Mutational analysis of a nanobody designed against an archaeal peptidylprolyl isomerase

Target sequence: MIFLTSFKIVTEALDPDGIGLWDALTGGEEPSDIILLNSSVVLEISYVDSTDTRVDVDVEIELRPDFAPIHVENFLKLTSDGKYDNTEFHRIIDNFMIQGGDIDHLEGRGGYAGKWFGYCNGQESNSSDDCDQSSWTIPDETSSENPGLLHESCTISMAKTAPPNTGGSQFFLIPEDSEPKHLNGVHTVFGEIVSGCEHVTAISEVPTSGESPVNTVQLKNAYIVV

Starting nanobody (VHH), numbered sequentially along the chain: QVQLVESGGGLVQAGGSLRLSCAASGFTSDSLSMHWYRQAPGKEREWVAAIETSGGSTHYADSVKGRFTISRDNAKNTVYLQMNSLKPEDTAVYYCNVSSDKGGVPRFDYWGQGTQVTVSS

Structure prediction before any mutation:
């Protein structure tokens, strides 16, 4: 049997955009049904709660490749490579969001895409040869005409700078009772929190100096569940 | 809280020039990026230009590249937008914003009054 022909046919039928979601989920193996499963990521977060006690909590995110396939592939790649492990939620705003995933500098000045998606610091390029990894970005999967998923309570969305196509690794989580509609069509929502959103809310309420938490809010580990 | 005050707009004939200013107060550092957006009547707000505080890198929307130049004065916490060869389609309210270099997620209340630019044909 010609391996290449069978793989291409299955990949095209189940992943029409040619995105390597299959490889991220299976480590390169291909059972034909895996793309039909919901992909989830669990975030293991350590923070100091309202009783002044450091606690560990889990937040489970169901990813939505049907709306944002590139963002999902990027997030799964960064997760499976352990890039989110021992990062921080460096920016916390009560009644709005908690932001983290700076795999480069931890304090919010960095982050880059988990692989080459064709964008260098927001500019489309045919080759990664002239683009440092630290400048790898992903294209936006939202617009004002076709926003996809909206910024509703208990969702995950991509942080970026103001120019288009500047998402890297940073993301934000929206707590309960927050619906920042001004982000719709600008930031790409790529998943929904299906367990532990009450923890996102509690974390959003920790003491801050400016927008920085007084006590470190650590993303200890992120891992994929199928 | 960051306060952003845009100025320098006005009425200008096509082919003319304007220089916009944005004074930031309350919060600004060398690690922040500064941006210009614009909103034409009946359209969504669109990004125009950015200048990153680290390294001073500049970025432009394709529609303004080669005509607009963004610059900044860190001592005054001020960003400028030099607009040359203006076209009627540049008519909009221009807004500035300040965000972190890689992770800006703006609050809604960072959008002030803006400054009107009107380009007559």
């Amino acid at each position: 049997m010609i391996f290449l022909t069978s793989f291409k046919i299955v990949t095209e039928a189940l992943d029409p955009d040619g995105i390597g979601l299959w490889d991220a989920l299976t480590g390169g193996e291909e059972p034909s049904d895996i793309i039909l499963l919901n992909s989830s990521v669990v975030l293991e977060i350590s923070y100091v709660d309202s009783t002044d006690t450091r606690v560990d909590v889990d937040v489970e995110i169901e990813l939505r490749p049907d709306f944002a396939p590139i963002h999902v592939e990027n997030f799964l790649k960064l997760t499976s490579d352990g890039k989110y492990d021992n990062t921080e939620f460096h920016r916390i705003i009560d009644n709005f969001m908690i932001q983290g995933g700076d795999i480069d500098h931890l304090e919010g000045r960095g982050g880059y895409a988990g692989k080459w998606f064709g964008y260098c610091n927001g500019q489309e390029s045919n080759s990664s040869d002239d683009c440092d990894q630290s400048s790898w970005t992903i294209p936006d999967e939202t617009s004002s005409e076709n926003p996809g998923l909206l910024h509703e309570s208990c969702t995950i969305s991509m942080a970026k700078t103001a120019p288009p196509n500047t998402g890297g690794s940073q993301f934000f989580l929206i707590p309960e009772d927050s619906e920042p509609k001004h982000l719709n069509g600008v930031h790409t929502v790529f998943g929904e929190i299906v367990s532990g959103c009450e923890h996102v809310t509690a974390i959003s309420e920790v003491p801050t100096s400016g927008e920085s938490p007084v006590n470190t809010v650590q993303l200890k580990n992120a891992y994929i569940v199928v | 809280q960051v306060q952003l005050v845009e100025s320098g707009g006005g009425l200008v004939q096509a082919g003319g020039s304007l220089r916009l200013s944005c004074a930031a107060s309350g919060f600004t550092s060398d690690s922040l990026s500064m941006h210009w957006y614009r909103q034409a009547p009946g359209k969504e707000r669109e990004w125009v230009a950015a200048i990153e505080t680290s390294g001073g890198s500049t970025h432009y929307a394709d529609s303004v590249k080669g005509r607009f130049t963004i610059s900044r004065d860190n001592a005054k916490n001020t960003v400028y937008l030099q607009m040359n060869s203006l076209k009627p389609e540049d008519t909009a309210v221009y807004y500035c914003n300040v965000s972190s270099d890689k992770g800006g997620v703006p609050r809604f209340d960072y959008w002030g009054q803006g400054t009107q630019v009107t380009v007559s044909s």

All structures and binding effects described here are computational predictions, not measurements.

Variant 1. With S31R in CDR1 and G103S in CDR3, binding is expected to stay about level with the parent sequence, here the starting nanobody. The parent cannot be placed reliably on the target. In the variant, S103 hydrogen-bonds through its backbone to target Q99 and lies against Q170, while R31 finds no consistent partner. These contacts bring no clear gain, and neither mutation is kept.

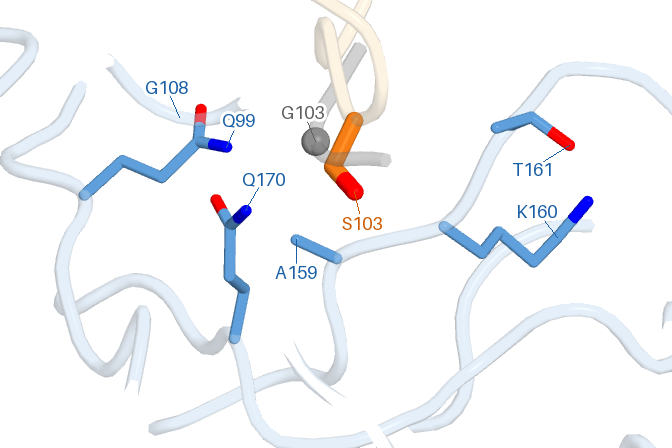
G103S near target Q99, K160 and Q170; in all close-ups the old side chain is gray, the new one orange and target residues blue. Here and below, any dashes link polar atoms that lie close in one sampled model; the text follows the consensus of the predictions, so the two can differ.

Variant 2. V105W and F108N, both in CDR3, appear to compromise predicted binding. One adds a bulky indole and the other replaces an aromatic ring with a small amide. Neither parent nor variant has a dependable pose, so contacts cannot explain the decline. Both mutations are discarded.

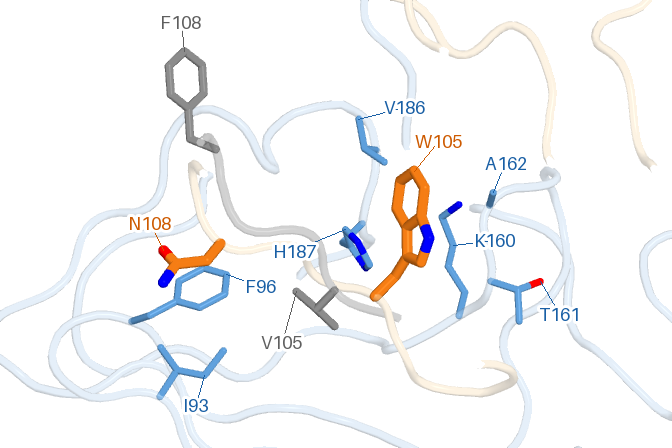
V105W and F108N, with target I93, F96, K160 and V186.

Variant 3. Modelling suggests that the CDR3 pair K102W and P106I hinders recognition of the target. The loop loses a positive charge and a rigid proline in exchange for hydrophobic bulk. Its placement remains uncertain, leaving the cause unresolved, and the parent is unchanged.

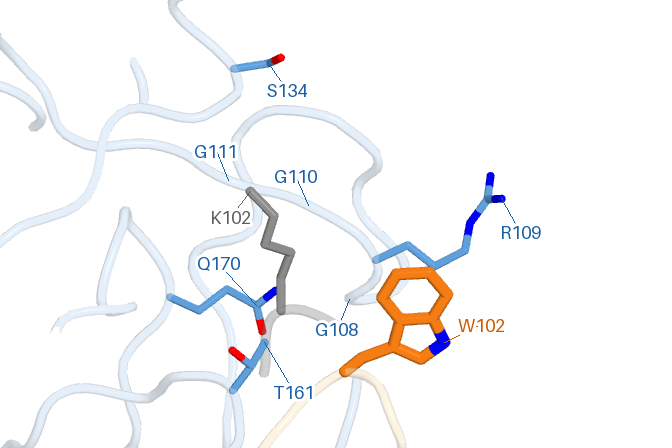
K102W, with target R109, S134, T161 and Q170.

Variant 4. For S31G in CDR1, the affinity prediction shows no real departure from the parent sequence. Removing the serine side chain should loosen the backbone, but the binding mode is as ill-defined as before. The mutation is not retained.

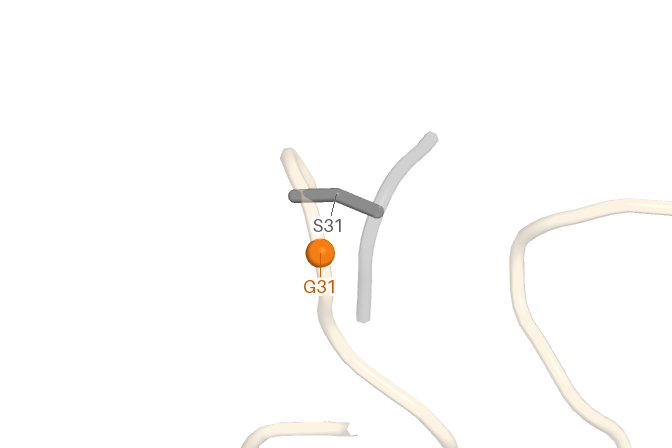
S31G, with the parent superposed on the variant's pose and no target residue close enough to draw.

Variant 5. The D101Y/P106L variant, altered in CDR3, is predicted to bind the target far better. A defined pose emerges, with binder Y101 resting on target loop residues T161 and A162. Binder L106 packs against target H182 and V186, and its backbone hydrogen-bonds to H182 and H187. Tyrosine plausibly suits its uncharged patch better than aspartate, and leucine supplies a backbone NH that proline lacks, although the two contributions cannot be separated. This variant becomes the parent sequence.

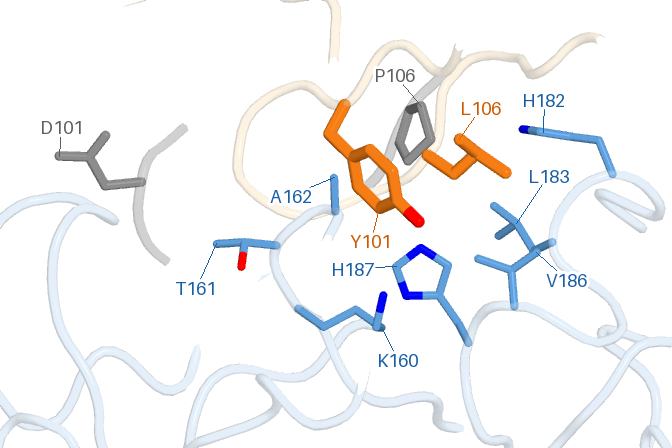
D101Y and P106L, with target T161, A162, H182, V186 and H187.

Variant 6. All told, the G103S/V105I variant is computed to bind much more weakly. In the parent's CDR3, the G103 backbone hydrogen-bonds to target Q99, and V105 sits in a hydrophobic pocket formed by target F96, F172 and L183. The variant has no reliable pose. Two small additions of bulk may together disturb the loop's fit, but neither can be blamed individually, and the pair is dropped.

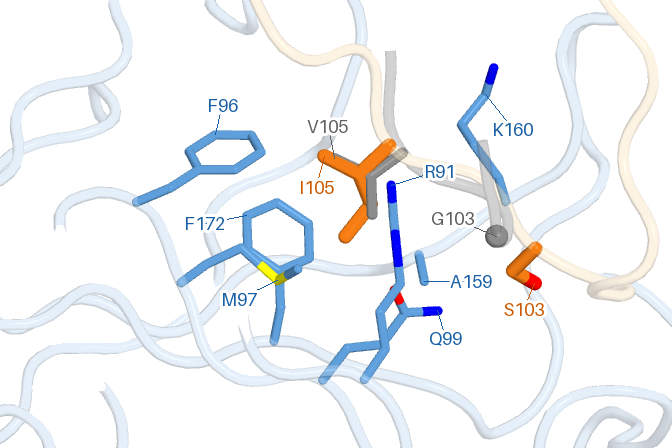
G103S and V105I, with target F96, Q99, K160 and F172.

Variant 7. With G103L and G104F in CDR3, binding is expected to fall sharply relative to the parent sequence. The backbone hydrogen bonds from position 103 to target Q99 and from 104 to the target K160 backbone survive. L103 adds packing on target K160, T161 and Q170, and F104 on K160, T161 and A162.

The nanobody shifts, however. Binder V105 gains contacts with target R91 and M97, and binder R107 with I93, but framework E44 loses its hydrogen bond to target N146 and its contact with the like-charged E145. Accommodating both large side chains may cost more than the added packing returns. Neither is kept.

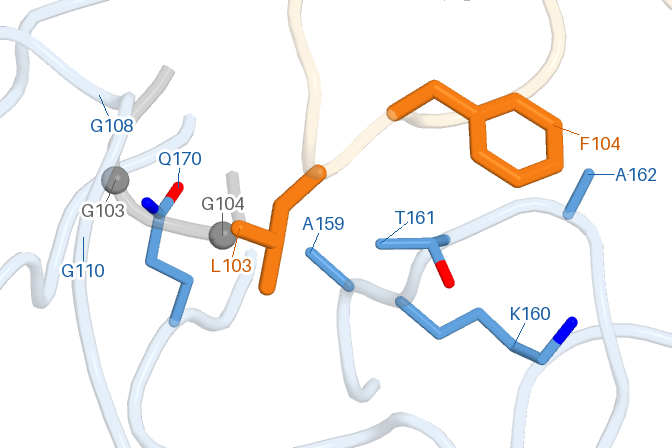
G103L and G104F near target K160, T161, A162 and Q170, with the parent superposed on the variant's pose.

Variant 8. L106Q in CDR3 appears to compromise predicted binding severely. The parent's leucine covers target H182 and V186 while its backbone bonds to H182 and H187; with glutamine, no dependable pose remains. Glutamine could form the same backbone bonds, so the nonpolar side chain probably helps to seat this part of the loop. L106 stays.

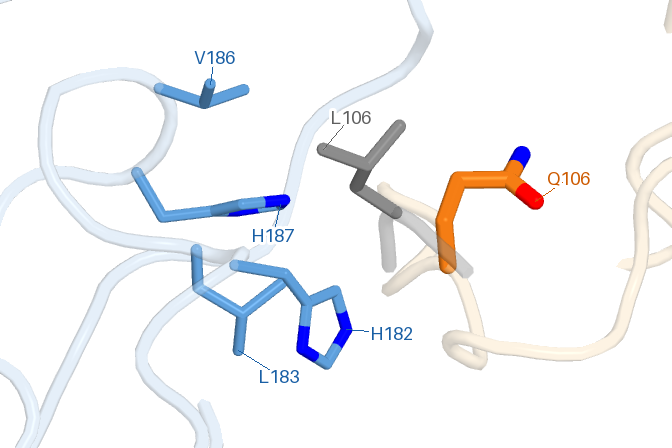
L106Q, with target H182, L183, V186 and H187.

Variant 9. Modelling suggests that V105A in CDR3 hinders recognition of the target. Alanine still touches target F96, F172 and L183, and adds M97 and a backbone hydrogen bond to R91. The nanobody moves, bringing its W47, A50 and E52 to target A162, P163 and N121, respectively, while its E44 leaves E145 and N146. The new contacts do not explain the decline; a lone methyl group probably fills the pocket too poorly. Valine is retained.

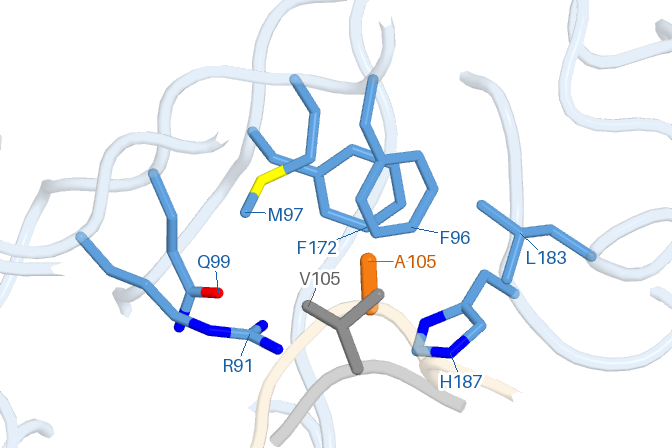
V105A, with target R91, F96, M97, F172 and L183.

Variant 10. For M34Y in CDR1 with V105I in CDR3, the affinity prediction is an improvement over the parent sequence. Binder position 34 has no persistent target contact as either residue. I105 keeps the packing on target F96, F172 and L183 and extends it to M97 and Q99, suggesting that the extra carbon fills the pocket more completely. An indirect contribution from Y34 cannot be excluded, particularly as V105I fared differently alongside G103S. Both mutations enter the parent sequence.

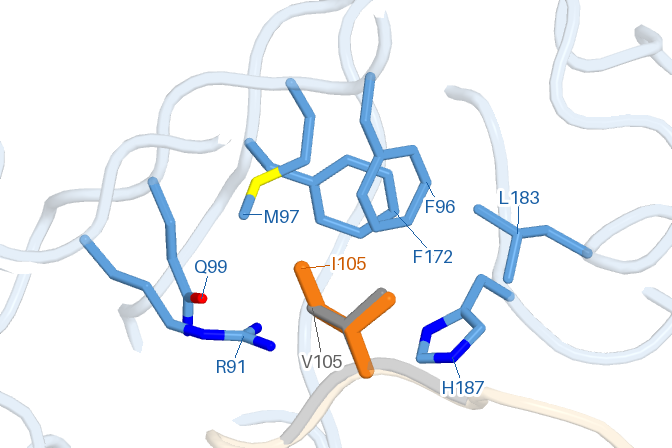
V105I, with target F96, M97, Q99, F172 and L183.

Variant 11. The G103W/G104F variant is predicted to bind the target less well. The backbone bonds from these CDR3 positions to target Q99 and K160 persist. W103 spreads over target R109 to G111, K160, T161, G168 and Q170, and F104 lies on T161 and A162. The pose shifts again: binder Y37 meets target V186 and binder K43 meets S144 and E145, but binder E44 loses E145 and N146. As in variant 7, paired bulky residues seem to displace the nanobody, and they are rejected.

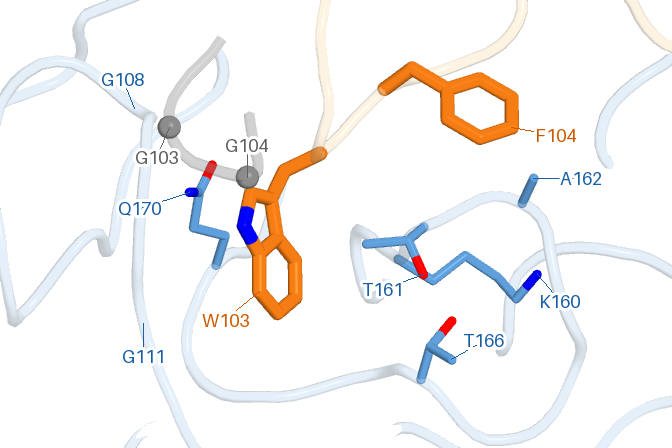
G103W and G104F near target K160, T161, A162 and Q170, with the parent superposed on the variant's pose.

Variant 12. Overall, the G104A/L106Y variant is computed to bind much more weakly. A104 preserves the CDR3 backbone bond to target K160. Y106 keeps the backbone bond to target H182 but loses the one to H187, along with leucine's packing on H182 and V186. The nanobody repositions, with its W47 and A50 settling on the target A162–P163 segment and its E44 leaving E145 and N146. A poor fit of the flat ring is plausible, although the alanine may contribute. The parent stands.

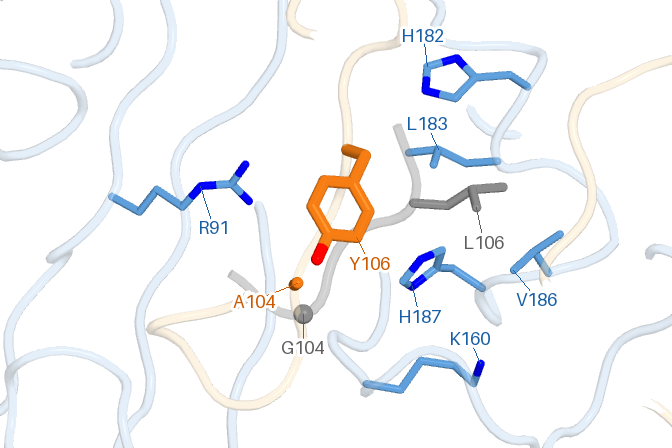
G104A and L106Y, with target K160, H182, V186 and H187.

Variant 13. With S99L and K102H in CDR3, binding is expected to decrease greatly. In the parent, binder S99 only grazes target A162, whereas K102 forms a salt bridge with target E211, packs against it and R91, and bonds to R91 through its backbone. The variant cannot be placed with confidence. Histidine, shorter and mostly uncharged, is unlikely to sustain the salt bridge, though crowding by leucine may also matter. Neither mutation is kept.

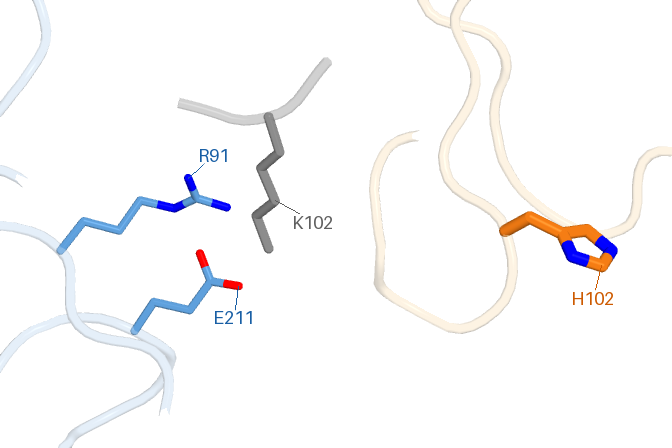
K102H near target R91 and E211, with the variant superposed on the parent's pose.

Variant 14. F108M in CDR3 appears to compromise predicted binding. Neither side chain touches the target consistently, so interface contacts do not account for the result. The phenyl ring may instead support the loop's conformation from within the nanobody. F108 is retained.

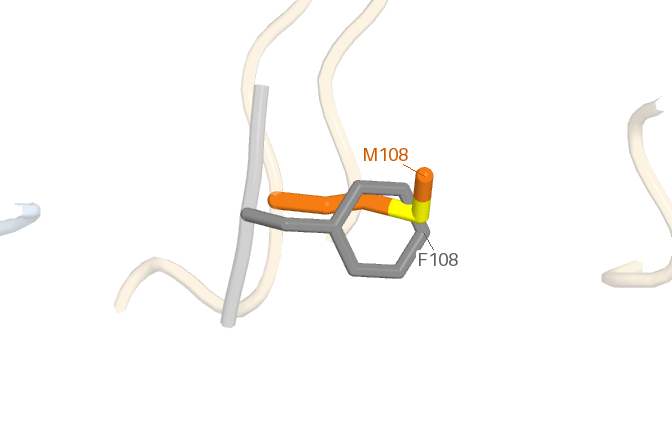
F108M, with no target residue close enough to draw.

Variant 15. Modelling suggests that S33W in CDR1 enhances recognition of the target. Serine only brushes target A162, whereas tryptophan packs on both A162 and P163. An indole offers a broad face to alanine's methyl group and proline's ring, which probably outweighs the accompanying loss of packing between binder L106 and target H182. S33W joins the parent sequence.

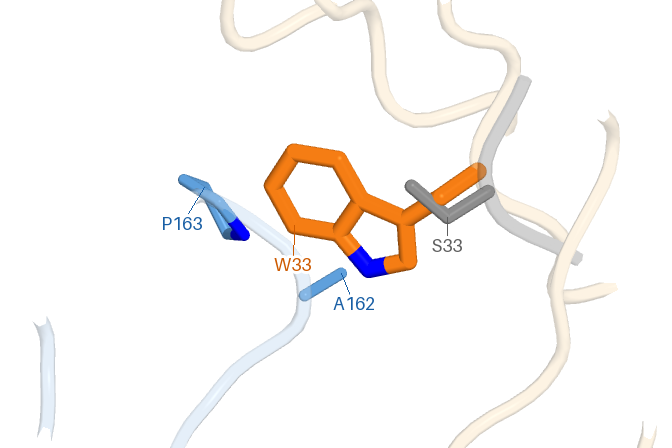
S33W, with target A162 and P163.

Variant 16. For I105Y in CDR3, the affinity prediction is a steep decline from the parent sequence. Isoleucine is surrounded by target F96, M97, Q99, F172, L183 and H187, and replacing it leaves no reliable pose. The pocket is probably too confined for a long, rigid ring and poorly suited to its hydroxyl group. I105 stays.

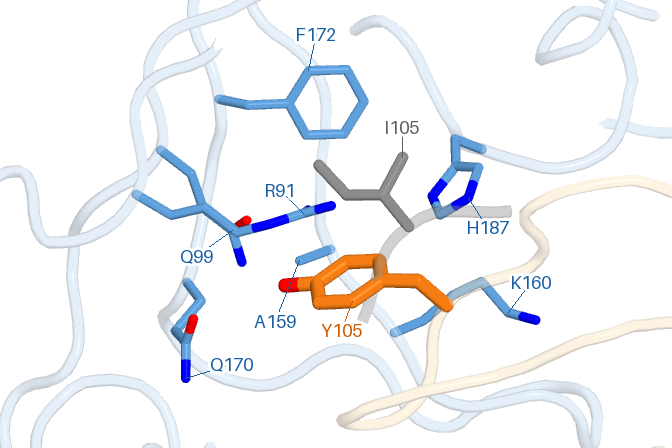
I105Y near target R91, Q99, F172 and H187, with the variant superposed on the parent's pose.

Variant 17. The G104I/R107Q variant is predicted to bind about as well as the parent sequence. In CDR3, I104 keeps the backbone bond to target K160 and adds packing on A159, K160, T161 and Q170. Arginine at binder position 107 makes only marginal contact with target H182, whereas the glutamine variant hydrogen-bonds to it through the backbone. Binder I105 loses contact with target F96, which may offset these gains. Neither mutation is carried forward.

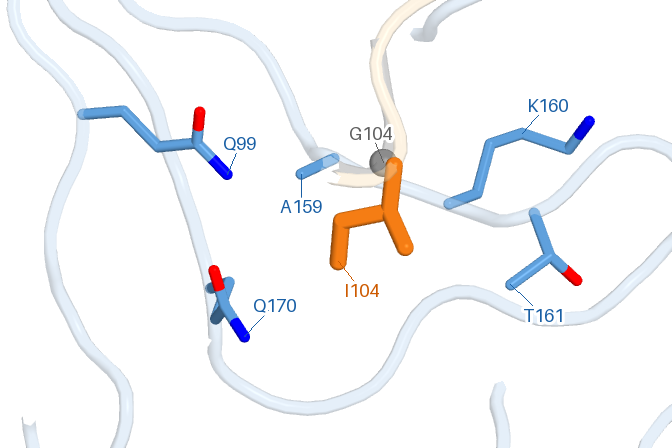
G104I, with target A159, K160, T161 and Q170.

The best design overall is variant 15, which carries S33W, M34Y, D101Y, V105I and P106L. It has a confidently modelled interface and is predicted to bind far better than the starting nanobody.

Final sequence: QVQLVESGGGLVQAGGSLRLSCAASGFTSDSLWYHWYRQAPGKEREWVAAIETSGGSTHYADSVKGRFTISRDNAKNTVYLQMNSLKPEDTAVYYCNVSSYKGGILRFDYWGQGTQVTVSS

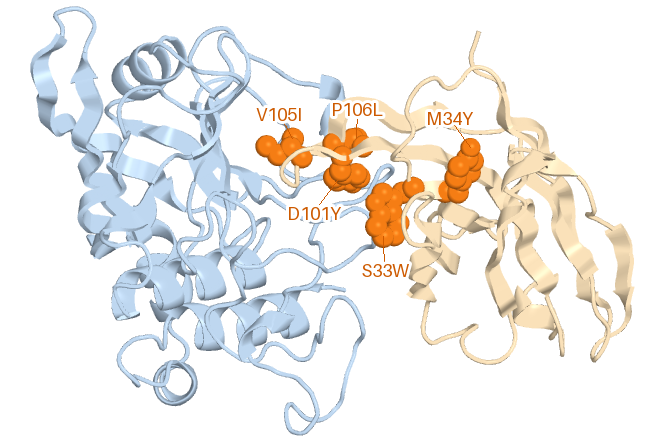
The final complex, with the target pale blue, the binder pale orange and side chains that differ from the start as orange spheres.

For this target, the predictions favor an interface carried mainly by CDR3. Binder position 105 needs a medium-sized, branched aliphatic residue for the pocket lined by target F96, M97, Q99, F172, L183 and H187; isoleucine serves in the best design, while alanine appears too small and tyrosine too large. Leucine is favored at 106, covering target V186 while its backbone bonds to H182 and H187. Lysine at 102 supplies a long, positive side chain for target E211. Aromatic residues at 33 and 101 suit the target's T161–P163 loop segment.

Binder positions 103 and 104 contribute backbone hydrogen bonds to target Q99 and K160, and glycine is the safest choice at both, although isoleucine at 104 is tolerated alongside R107Q. Around this core, binder H35, H59 and W47 pack on target A162, P163 and P164, respectively. Binder Q39 and E44 hydrogen-bond to the target S143–N146 loop, and Y60 and K65 to Q123.

The predictions argue against enlarging 103 and 104 together, placing glutamine at 106, or replacing F108, even though it makes no steady target contact. They also disfavor the tested pairs that remove K102 or L106. Added contacts alone are a poor guide, since every variant that shifts the established pose and pulls binder E44 away from target N146 is predicted to bind more weakly despite gaining contacts elsewhere.